The target is a PemK/MazF family toxin from a type II toxin-antitoxin system of Frankia sp. CiP3: MTPGEVLLVDLEPVTGNEQGGLRPAVVISNTGYDQLVAGRLLVVCPITSRDRELAHHVPVTRAPTHRLNRPSWVMCEQPRTISSRRVNRSLGTLTPADVDRVATVVHRLLHRG

The starting design is a 77-residue minibinder: SEEEDRKFVEKIAKEALKELKKAKSVKEMRKVFYKHLKKFKGNKKLISLFLIDIGKKISNNSELNLAYLEVIEKLSQ

This is the structural model for those sequences.
Amino acid sequence: MTPGEVLLVDLEPVTGNEQGGLRPAVVISNTGYDQLVAGRLLVVCPITSRDRELAHHVPVTRAPTHRLNRPSWVMCEQPRTISSRRVNRSLGTLTPADVDRVATVVHRLLHRG
Amino acid sequence: SEEEDRKFVEKIAKEALKELKKAKSVKEMRKVFYKHLKKFKGNKKLISLFLIDIGKKISNNSELNLAYLEVIEKLSQ
Repeated sequence: MTPGEVLLVDLEPVTGNEQGGLRPAVVISNTGYDQLVAGRLLVVCPITSRDRELAHHVPVTRAPTHRLNRPSWVMCEQPRTISSRRVNRSLGTLTPADVDRVATVVHRLLHRG
Repeated sequence: SEEEDRKFVEKIAKEALKELKKAKSVKEMRKVFYKHLKKFKGNKKLISLFLIDIGKKISNNSELNLAYLEVIEKLSQ
């Protein structure tokens, strides 16, 4: 798994979500981490189809490299560390520009505290 | 032995998780991570086991995941 890969994953509900199911998410963990944990875990950010007008929700640019066909936003404030067993399939890859934007927002959040 | 390594890591991970649950900020959580990581004295096998153990247990806490992400990025450079 490499950063920017869009996956359909089985995420546990977060506050207010009463239905389970597969959700799109983007990989934000690097290949060094992937090697260190022997591919057993990855860190992802969930993708939502709701525009909540939040600065830390990065809009996804539509592109032929991925299959997010609805308006979509990366929820950079909600990273989740998950077992690779929760991955259903790949939906492709974000554009390099969007990967950079996601990384920038996540980096700002890491340094806020 | 491998069994002794797993038991040691499991003990340290349990202690770390208790302290992480009490931490009031991402900054405090990062300090807890580094405090316990020092106990492995740079042993990459033990660090890997620790990261796997802890990573499985923090999935639903965004602040813990942010702290974890910063730690793993630093360790993987």

The site combines a hydrophobic patch (Ile28, Val43, Pro79, Leu110), a helix presenting Tyr33, Leu36 and Val37, and a strand offering hydrogen bonds at Arg80 and Thr81. The binder covers it mainly with helices 3 and 4. All structures, gains, losses and neutral effects described here are computational estimates, not measurements. Each step edits the best design so far, called the parent sequence.

The first step is I52W+L69A. Binder Ile52 rests against target Val37 and Arg40, and binder Leu69 against target Ile28, Val43 and Leu110. The binder bearing both edits is predicted to fall far short of the parent sequence. No reliable binding arrangement emerges. Tryptophan may crowd one contact while alanine hollows out the other, but their effects cannot be separated.

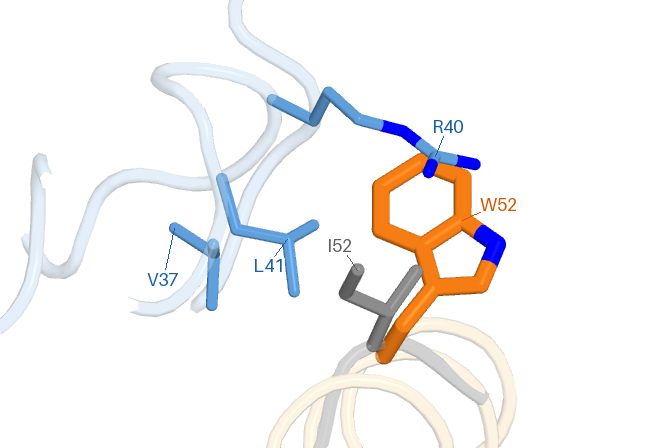
I52W beside target Val37, Arg40 and Leu41, with the old side chain gray, the new one orange and target residues blue. Here and below, any dashes link polar atoms that lie close in one sampled model; the description keeps to bonds found in a majority of the models.

The next step is K27E+K56M+L69M. Binder Lys27 touches target Gly113, Lys56 lies near the like charge of target Arg40, and Leu69 occupies the hydrophobic patch. Compared with the parent sequence, the variant shows a loss of predicted affinity. Glu27 keeps its contact, Met56 meets target Leu41 and Ser83, and Met69 trades target Leu110 for Pro79 and Val106, while binder Tyr68 leaves target Val43. The rearranged packing may outweigh any relief of charge repulsion, though no single edit can be blamed.

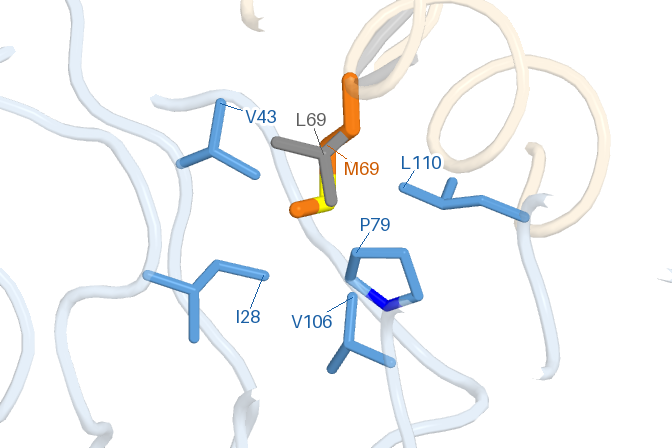
L69M among target Ile28, Val43, Pro79, Val106 and Leu110.

S48W+I52M+S76L alters Ile52 and two binder serines: Ser48, which hydrogen bonds to the backbone of target Leu36, and Ser76, which bonds to target Asn30 and touches Gly32. Predicted affinity is sharply down. The variant cannot be placed on the target with confidence, perhaps because bulky hydrophobic groups fit poorly where small hydroxyls made close bonds.

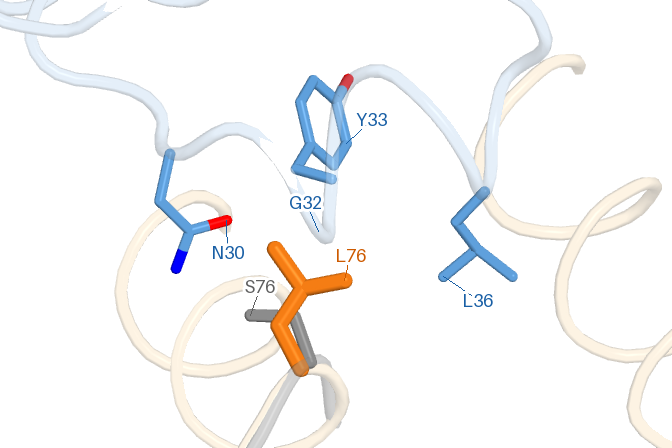
S76L near target Asn30, Gly32 and Tyr33, with the variant laid onto the earlier design's pose.

I58S+S62N changes two marginal contacts, since Ile58 in helix 3 only grazes target Thr81, and Ser62 in helix 4 grazes target Glu77, Gln78 and Pro79. When these edits enter the parent sequence, modelled binding declines steeply. Asn62 bonds to the backbone of target Glu77 and leans on Gln78, and binder Asn65 and Leu66 also gain contacts, although Leu69 loses target Leu110. These changes hardly explain so large a drop; Ile58 may be supporting the binder's own fold.

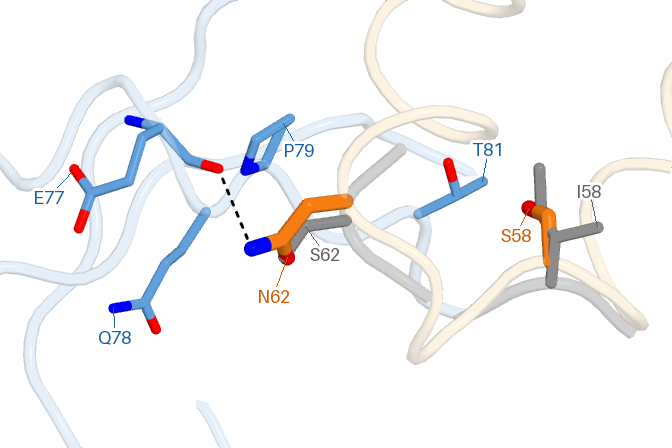
I58S+S62N beside target Glu77, Gln78, Pro79 and Thr81.

N60D edits the loop between helices 3 and 4, where Asn60 hydrogen bonds to target Glu12 and Arg80. Set against the parent sequence, the variant is predicted to bind more weakly. Asp60 loses both bonds and merely brushes the arginine. A carboxylate might seem a natural partner for Arg80, but it lacks the amide's hydrogen bond donor and is probably repelled by Glu12.

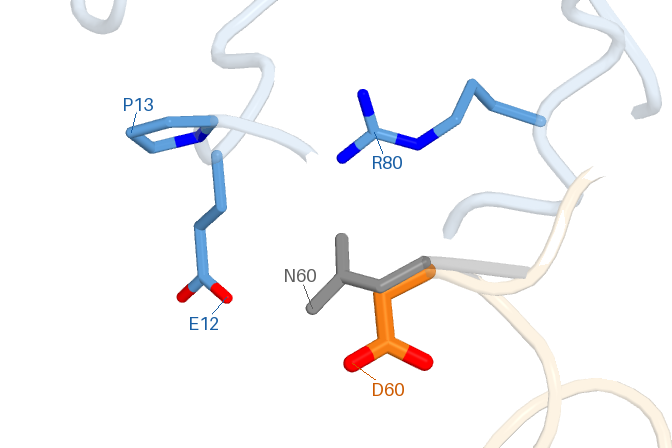
N60D beside target Glu12, Pro13 and Arg80.

S48Y+G55D+K56F lies wholly in helix 3, where Ser48 bonds to target Leu36, Gly55 lightly meets target Leu41 and Thr81, and Lys56 neighbors target Arg40. By the computed estimate, this is likely a major setback. No dependable complex forms in the model. All three residues grow, which could hold the helix away from the surface.

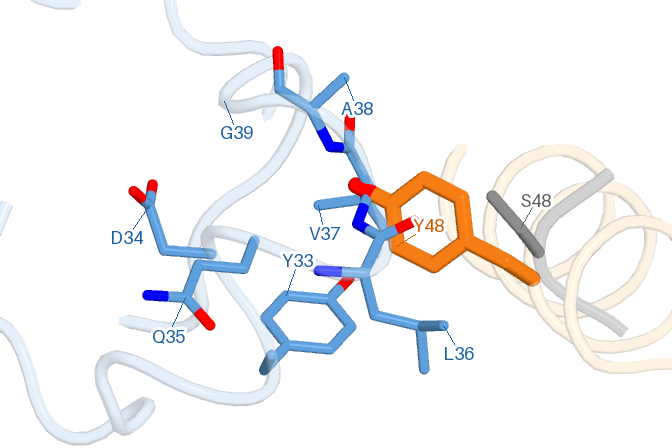
S48Y against target residues Tyr33 through Gly39, with the variant laid onto the earlier design's pose.

V26H edits helix 2, where Val26 has no lasting contact with the target. The binder bearing it is predicted to outperform the parent sequence, until now the starting design, and takes its place. His26 lies against target Arg112, binder Glu63 forms a salt bridge with that arginine, and binder Leu66 gains target Leu109. The longer, polar side chain plausibly helps position the target's C-terminal tail, extending the interface at its rim.

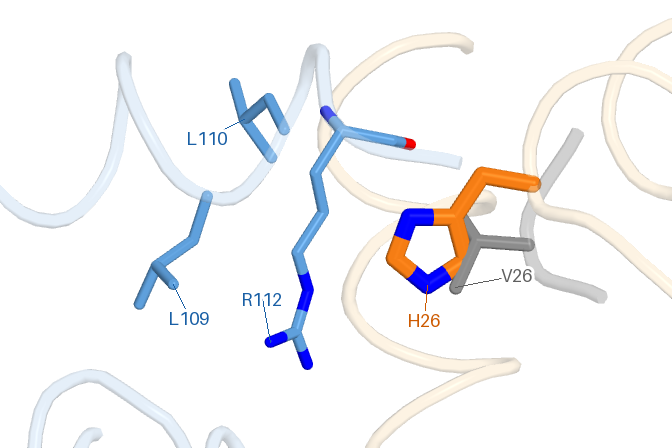
V26H beside target Leu109, Leu110 and Arg112.

The next step is S59T+N60T. Binder Ser59 hydrogen bonds to target Arg80 through its own backbone and also bonds to the backbone of target Thr81, while Asn60 bonds to the same arginine. Relative to the parent sequence, the variant shows a large loss of computed affinity. Of these bonds, only the one from the backbone of residue 59 survives, and binder Arg30 loses its bond to target Leu110. Threonine branches close to the main chain, and two in succession may suit this turn poorly.

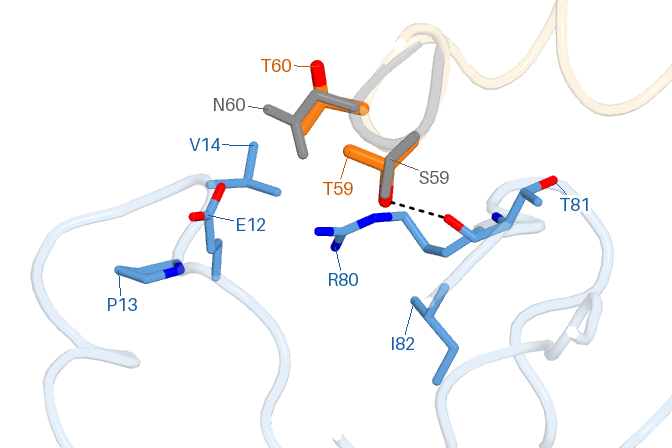
S59T+N60T near target Glu12, Arg80 and Thr81.

E63Q+L66S+L69F changes one face of helix 4. Glu63 pairs with target Arg112, Leu66 covers target Pro79, Leu109 and Leu110, and Leu69 sits in the hydrophobic patch. Modelled affinity is far lower. The binder shifts, with Gln63 making no steady contact, Ser66 bonding to the backbone of target Asn69, and Phe69 meeting target Pro24, Arg70 and Leu91. Binder His26, Leu51 and Ile52 also lose contacts, suggesting that the replaced residues together help anchor the original placement.

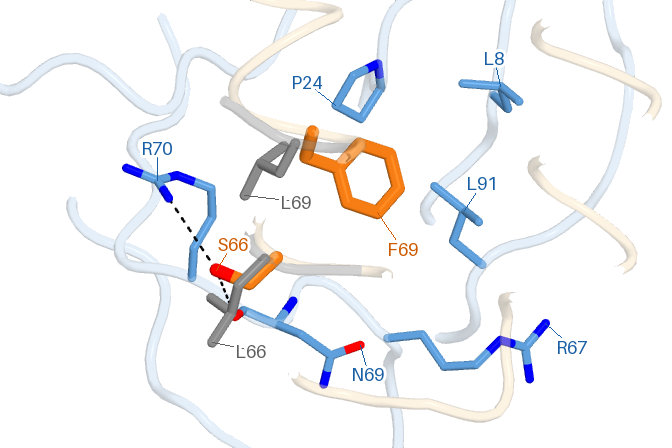
L66S+L69F near target Pro24, Asn69, Arg70 and Leu91, with the old binder laid onto the new pose.

S62P+N65V edits the start of helix 4. Ser62 skims the target loop from Glu77 to Pro79, while Asn65 touches target Pro79 and Arg80 and hydrogen bonds to Thr81. When the pair is introduced into the parent sequence, predicted binding improves, and both edits are carried forward. Pro62 rests on target Gln78, and Val65 on target Pro79, Arg80 and Thr81. Binder Gly55 gains a backbone bond to that threonine, Ser59 exchanges its bond there for packing, and His26 moves from target Arg112 to bond with the Leu109 backbone. Proline often suits a helix's first turn, and valine may seat more snugly on the strand; either or both could be responsible.

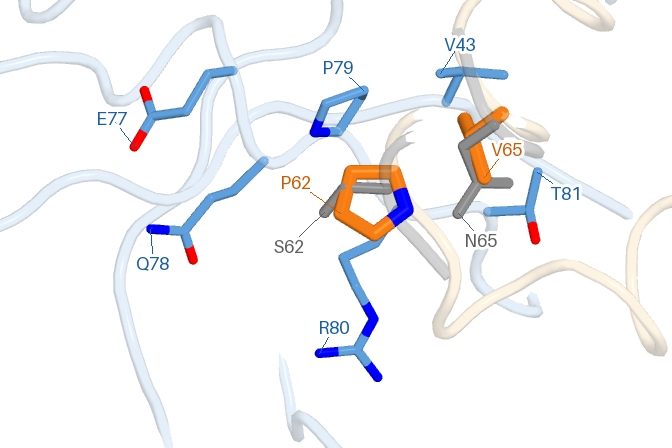
S62P+N65V against target Gln78, Pro79, Arg80 and Thr81.

In R30H+G55Y+I72L, the outgoing Arg30 only brushes target Leu110, Gly55 bonds through its backbone to target Thr81, and Ile72 contacts target Tyr33. Measured by prediction alone against the parent sequence, the variant binds far more weakly. The model finds no convincing placement. A tyrosine ring probably has no room where glycine lets the backbone approach the strand, although the other edits may contribute.

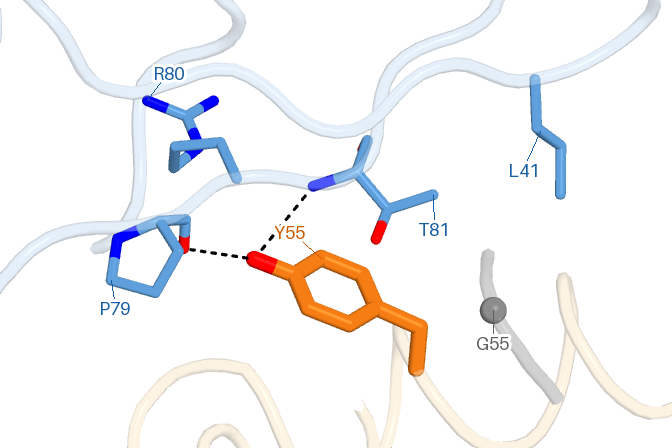
G55Y beside target Leu41, Pro79, Arg80 and Thr81.

S76A removes the hydroxyl from a serine at the end of helix 4 that bonds to target Asn30 and touches Gly32. For predicted binding it is likely a wash, and the parent sequence stands. Ala76 keeps the glycine contact without the bond, which suggests that this peripheral hydrogen bond is worth little more than one to water.

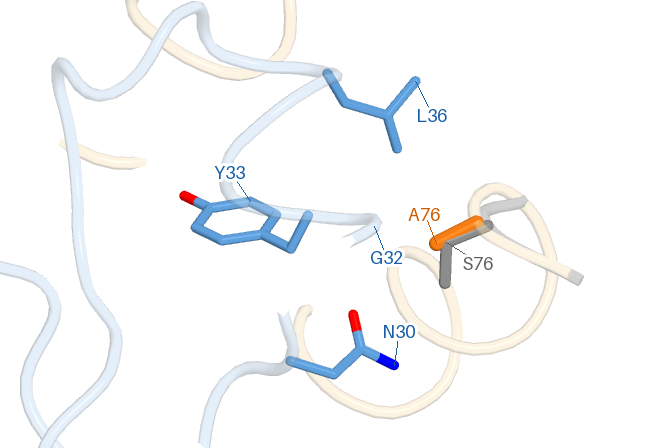
S76A near target Asn30, Gly32, Tyr33 and Leu36.

L51M+L69M+L75M replaces three binder leucines. Leu51 rests on target Leu36, Leu75 just reaches it, and Leu69 now contacts target Ile28 and Val43. The binder bearing these edits is predicted to perform like the parent sequence and is not kept. The methionines preserve those contacts, and Met69 adds target Leu110. Elsewhere binder Pro62 and Ile72 gain contacts while His26, Val65 and Ser76 lose some. Methionine seems a passable substitute here, so L69M need not have caused the loss in the second step.

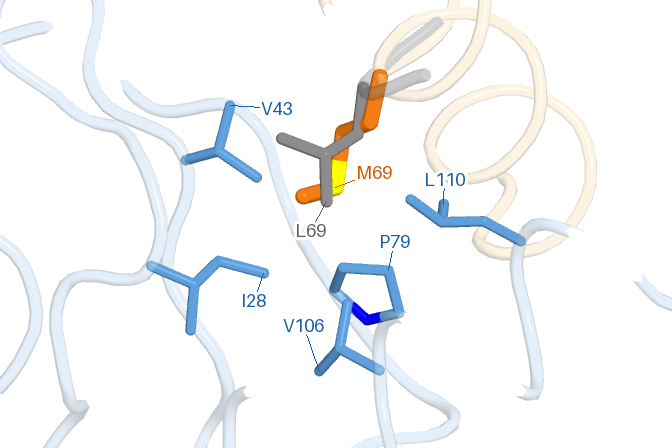
L69M with target Ile28, Val43, Pro79, Val106 and Leu110.

K56L removes the charge from binder Lys56, which lies near target Arg40 and against Leu41. In comparison to the parent sequence, the variant shows essentially no change in expected affinity, so lysine stays. Leu56 retains target Leu41, but binder Gly55, Val65 and Tyr68 each lose an interaction with target Thr81. Those losses may cancel the relief of repulsion, or the repulsion may be mild to begin with.

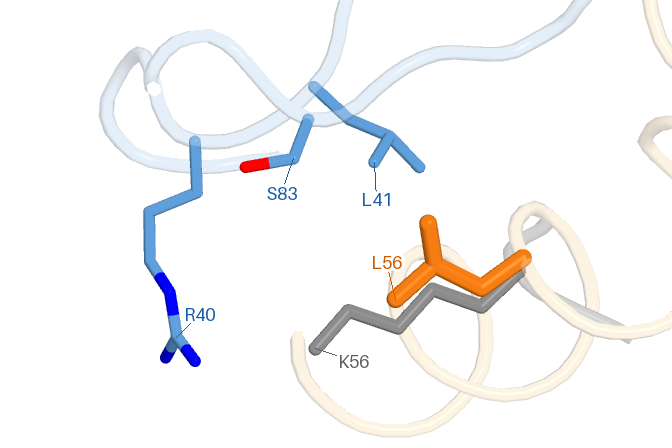
K56L beside target Arg40, Leu41 and Ser83.

S59F+L75R replaces binder Ser59, which touches target Thr81 and bonds through its backbone to Arg80, and binder Leu75, at the edge of target Leu36. Computed affinity is down. Phe59 contacts target Glu12 and Thr81 but lacks the backbone bond, and Arg75 remains marginal. Binder Asn60 gains target Val14, while Ser76 loses its bond to target Asn30. The added packing may be poor compensation for a close fit to the strand, though the new charge could also matter.

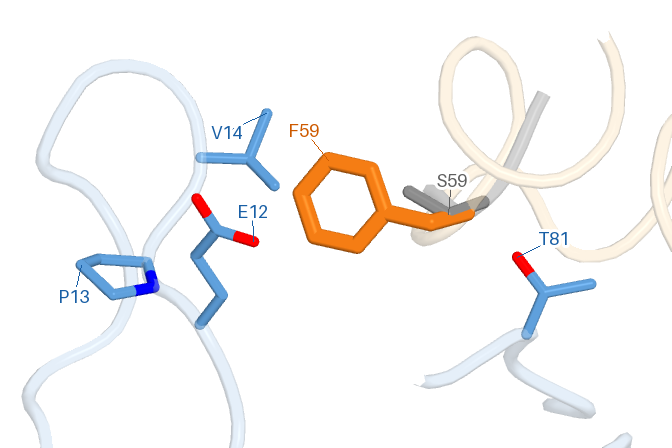
S59F near target Glu12, Pro13, Val14 and Thr81.

In K31E+E70A+I72T, Lys31 of helix 2 has no steady partner, while in helix 4 Glu70 lies against target Leu110 and Ile72 against target Tyr33. With these edits in the parent sequence, modelled binding improves, and all three are kept. Glu31 stays out of contact, Ala70 retains target Leu110, and Thr72 touches both target Tyr33 and Leu36. Binder Leu75 also settles onto Leu36, although His26 and Ser76 lose hydrogen bonds. Smaller side chains may let helix 4 lie closer, and alanine removes a charge beside a leucine, but no edit is tested alone.

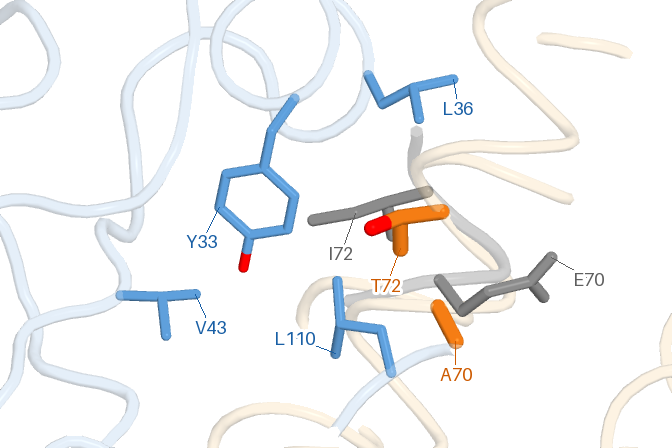
E70A+I72T beside target Tyr33, Leu36, Val43 and Leu110.

The best design overall carries V26H+K31E+S62P+N65V+E70A+I72T, has a confidently modelled interface, and is predicted to bind far better than the start: SEEEDRKFVEKIAKEALKELKKAKSHKEMREVFYKHLKKFKGNKKLISLFLIDIGKKISNNPELVLAYLAVTEKLSQ

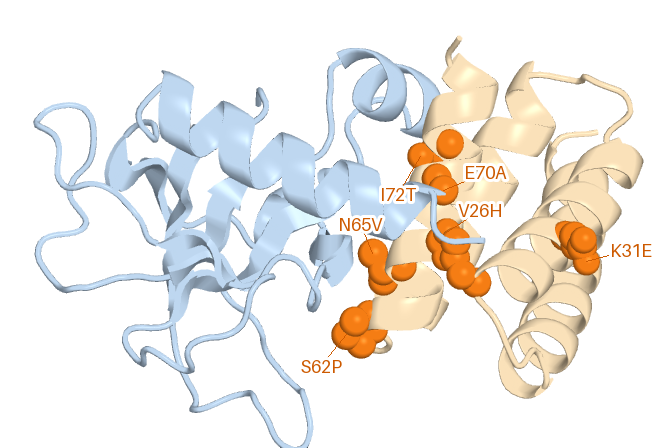
The final complex, with the target pale blue, the binder pale orange and side chains that differ from the start as orange spheres.

The predictions favor a binder whose helix 4 lays hydrophobic side chains across the target's patch, with Leu66 and Leu69 covering target Ile28, Val43, Pro79, Leu109 and Leu110, and Tyr68 bonding to target Tyr33. Binder Leu51 and Ile52 extend this packing to target Leu36 and Val37. Pro62 and Val65 are favored as a pair, as are the compact Ala70 and Thr72 in company with Glu31. Along the target's Arg80 and Thr81, the preferred binder residues are glycine at 55, serine at 59 and a neutral amide at 60. At the rim, binder His26 and Glu63 engage target Arg112.

Binder positions 56 and 76 appear to tolerate leucine and alanine respectively, without benefit. The predictions disfavor aspartate at 60 and, on the evidence of combined edits, bulky residues at 48, 55 and 59, paired threonines at 59 and 60, serine at 58 with asparagine at 62, and replacements of the leucines at 66 and 69 that differ greatly in size, shape or polarity.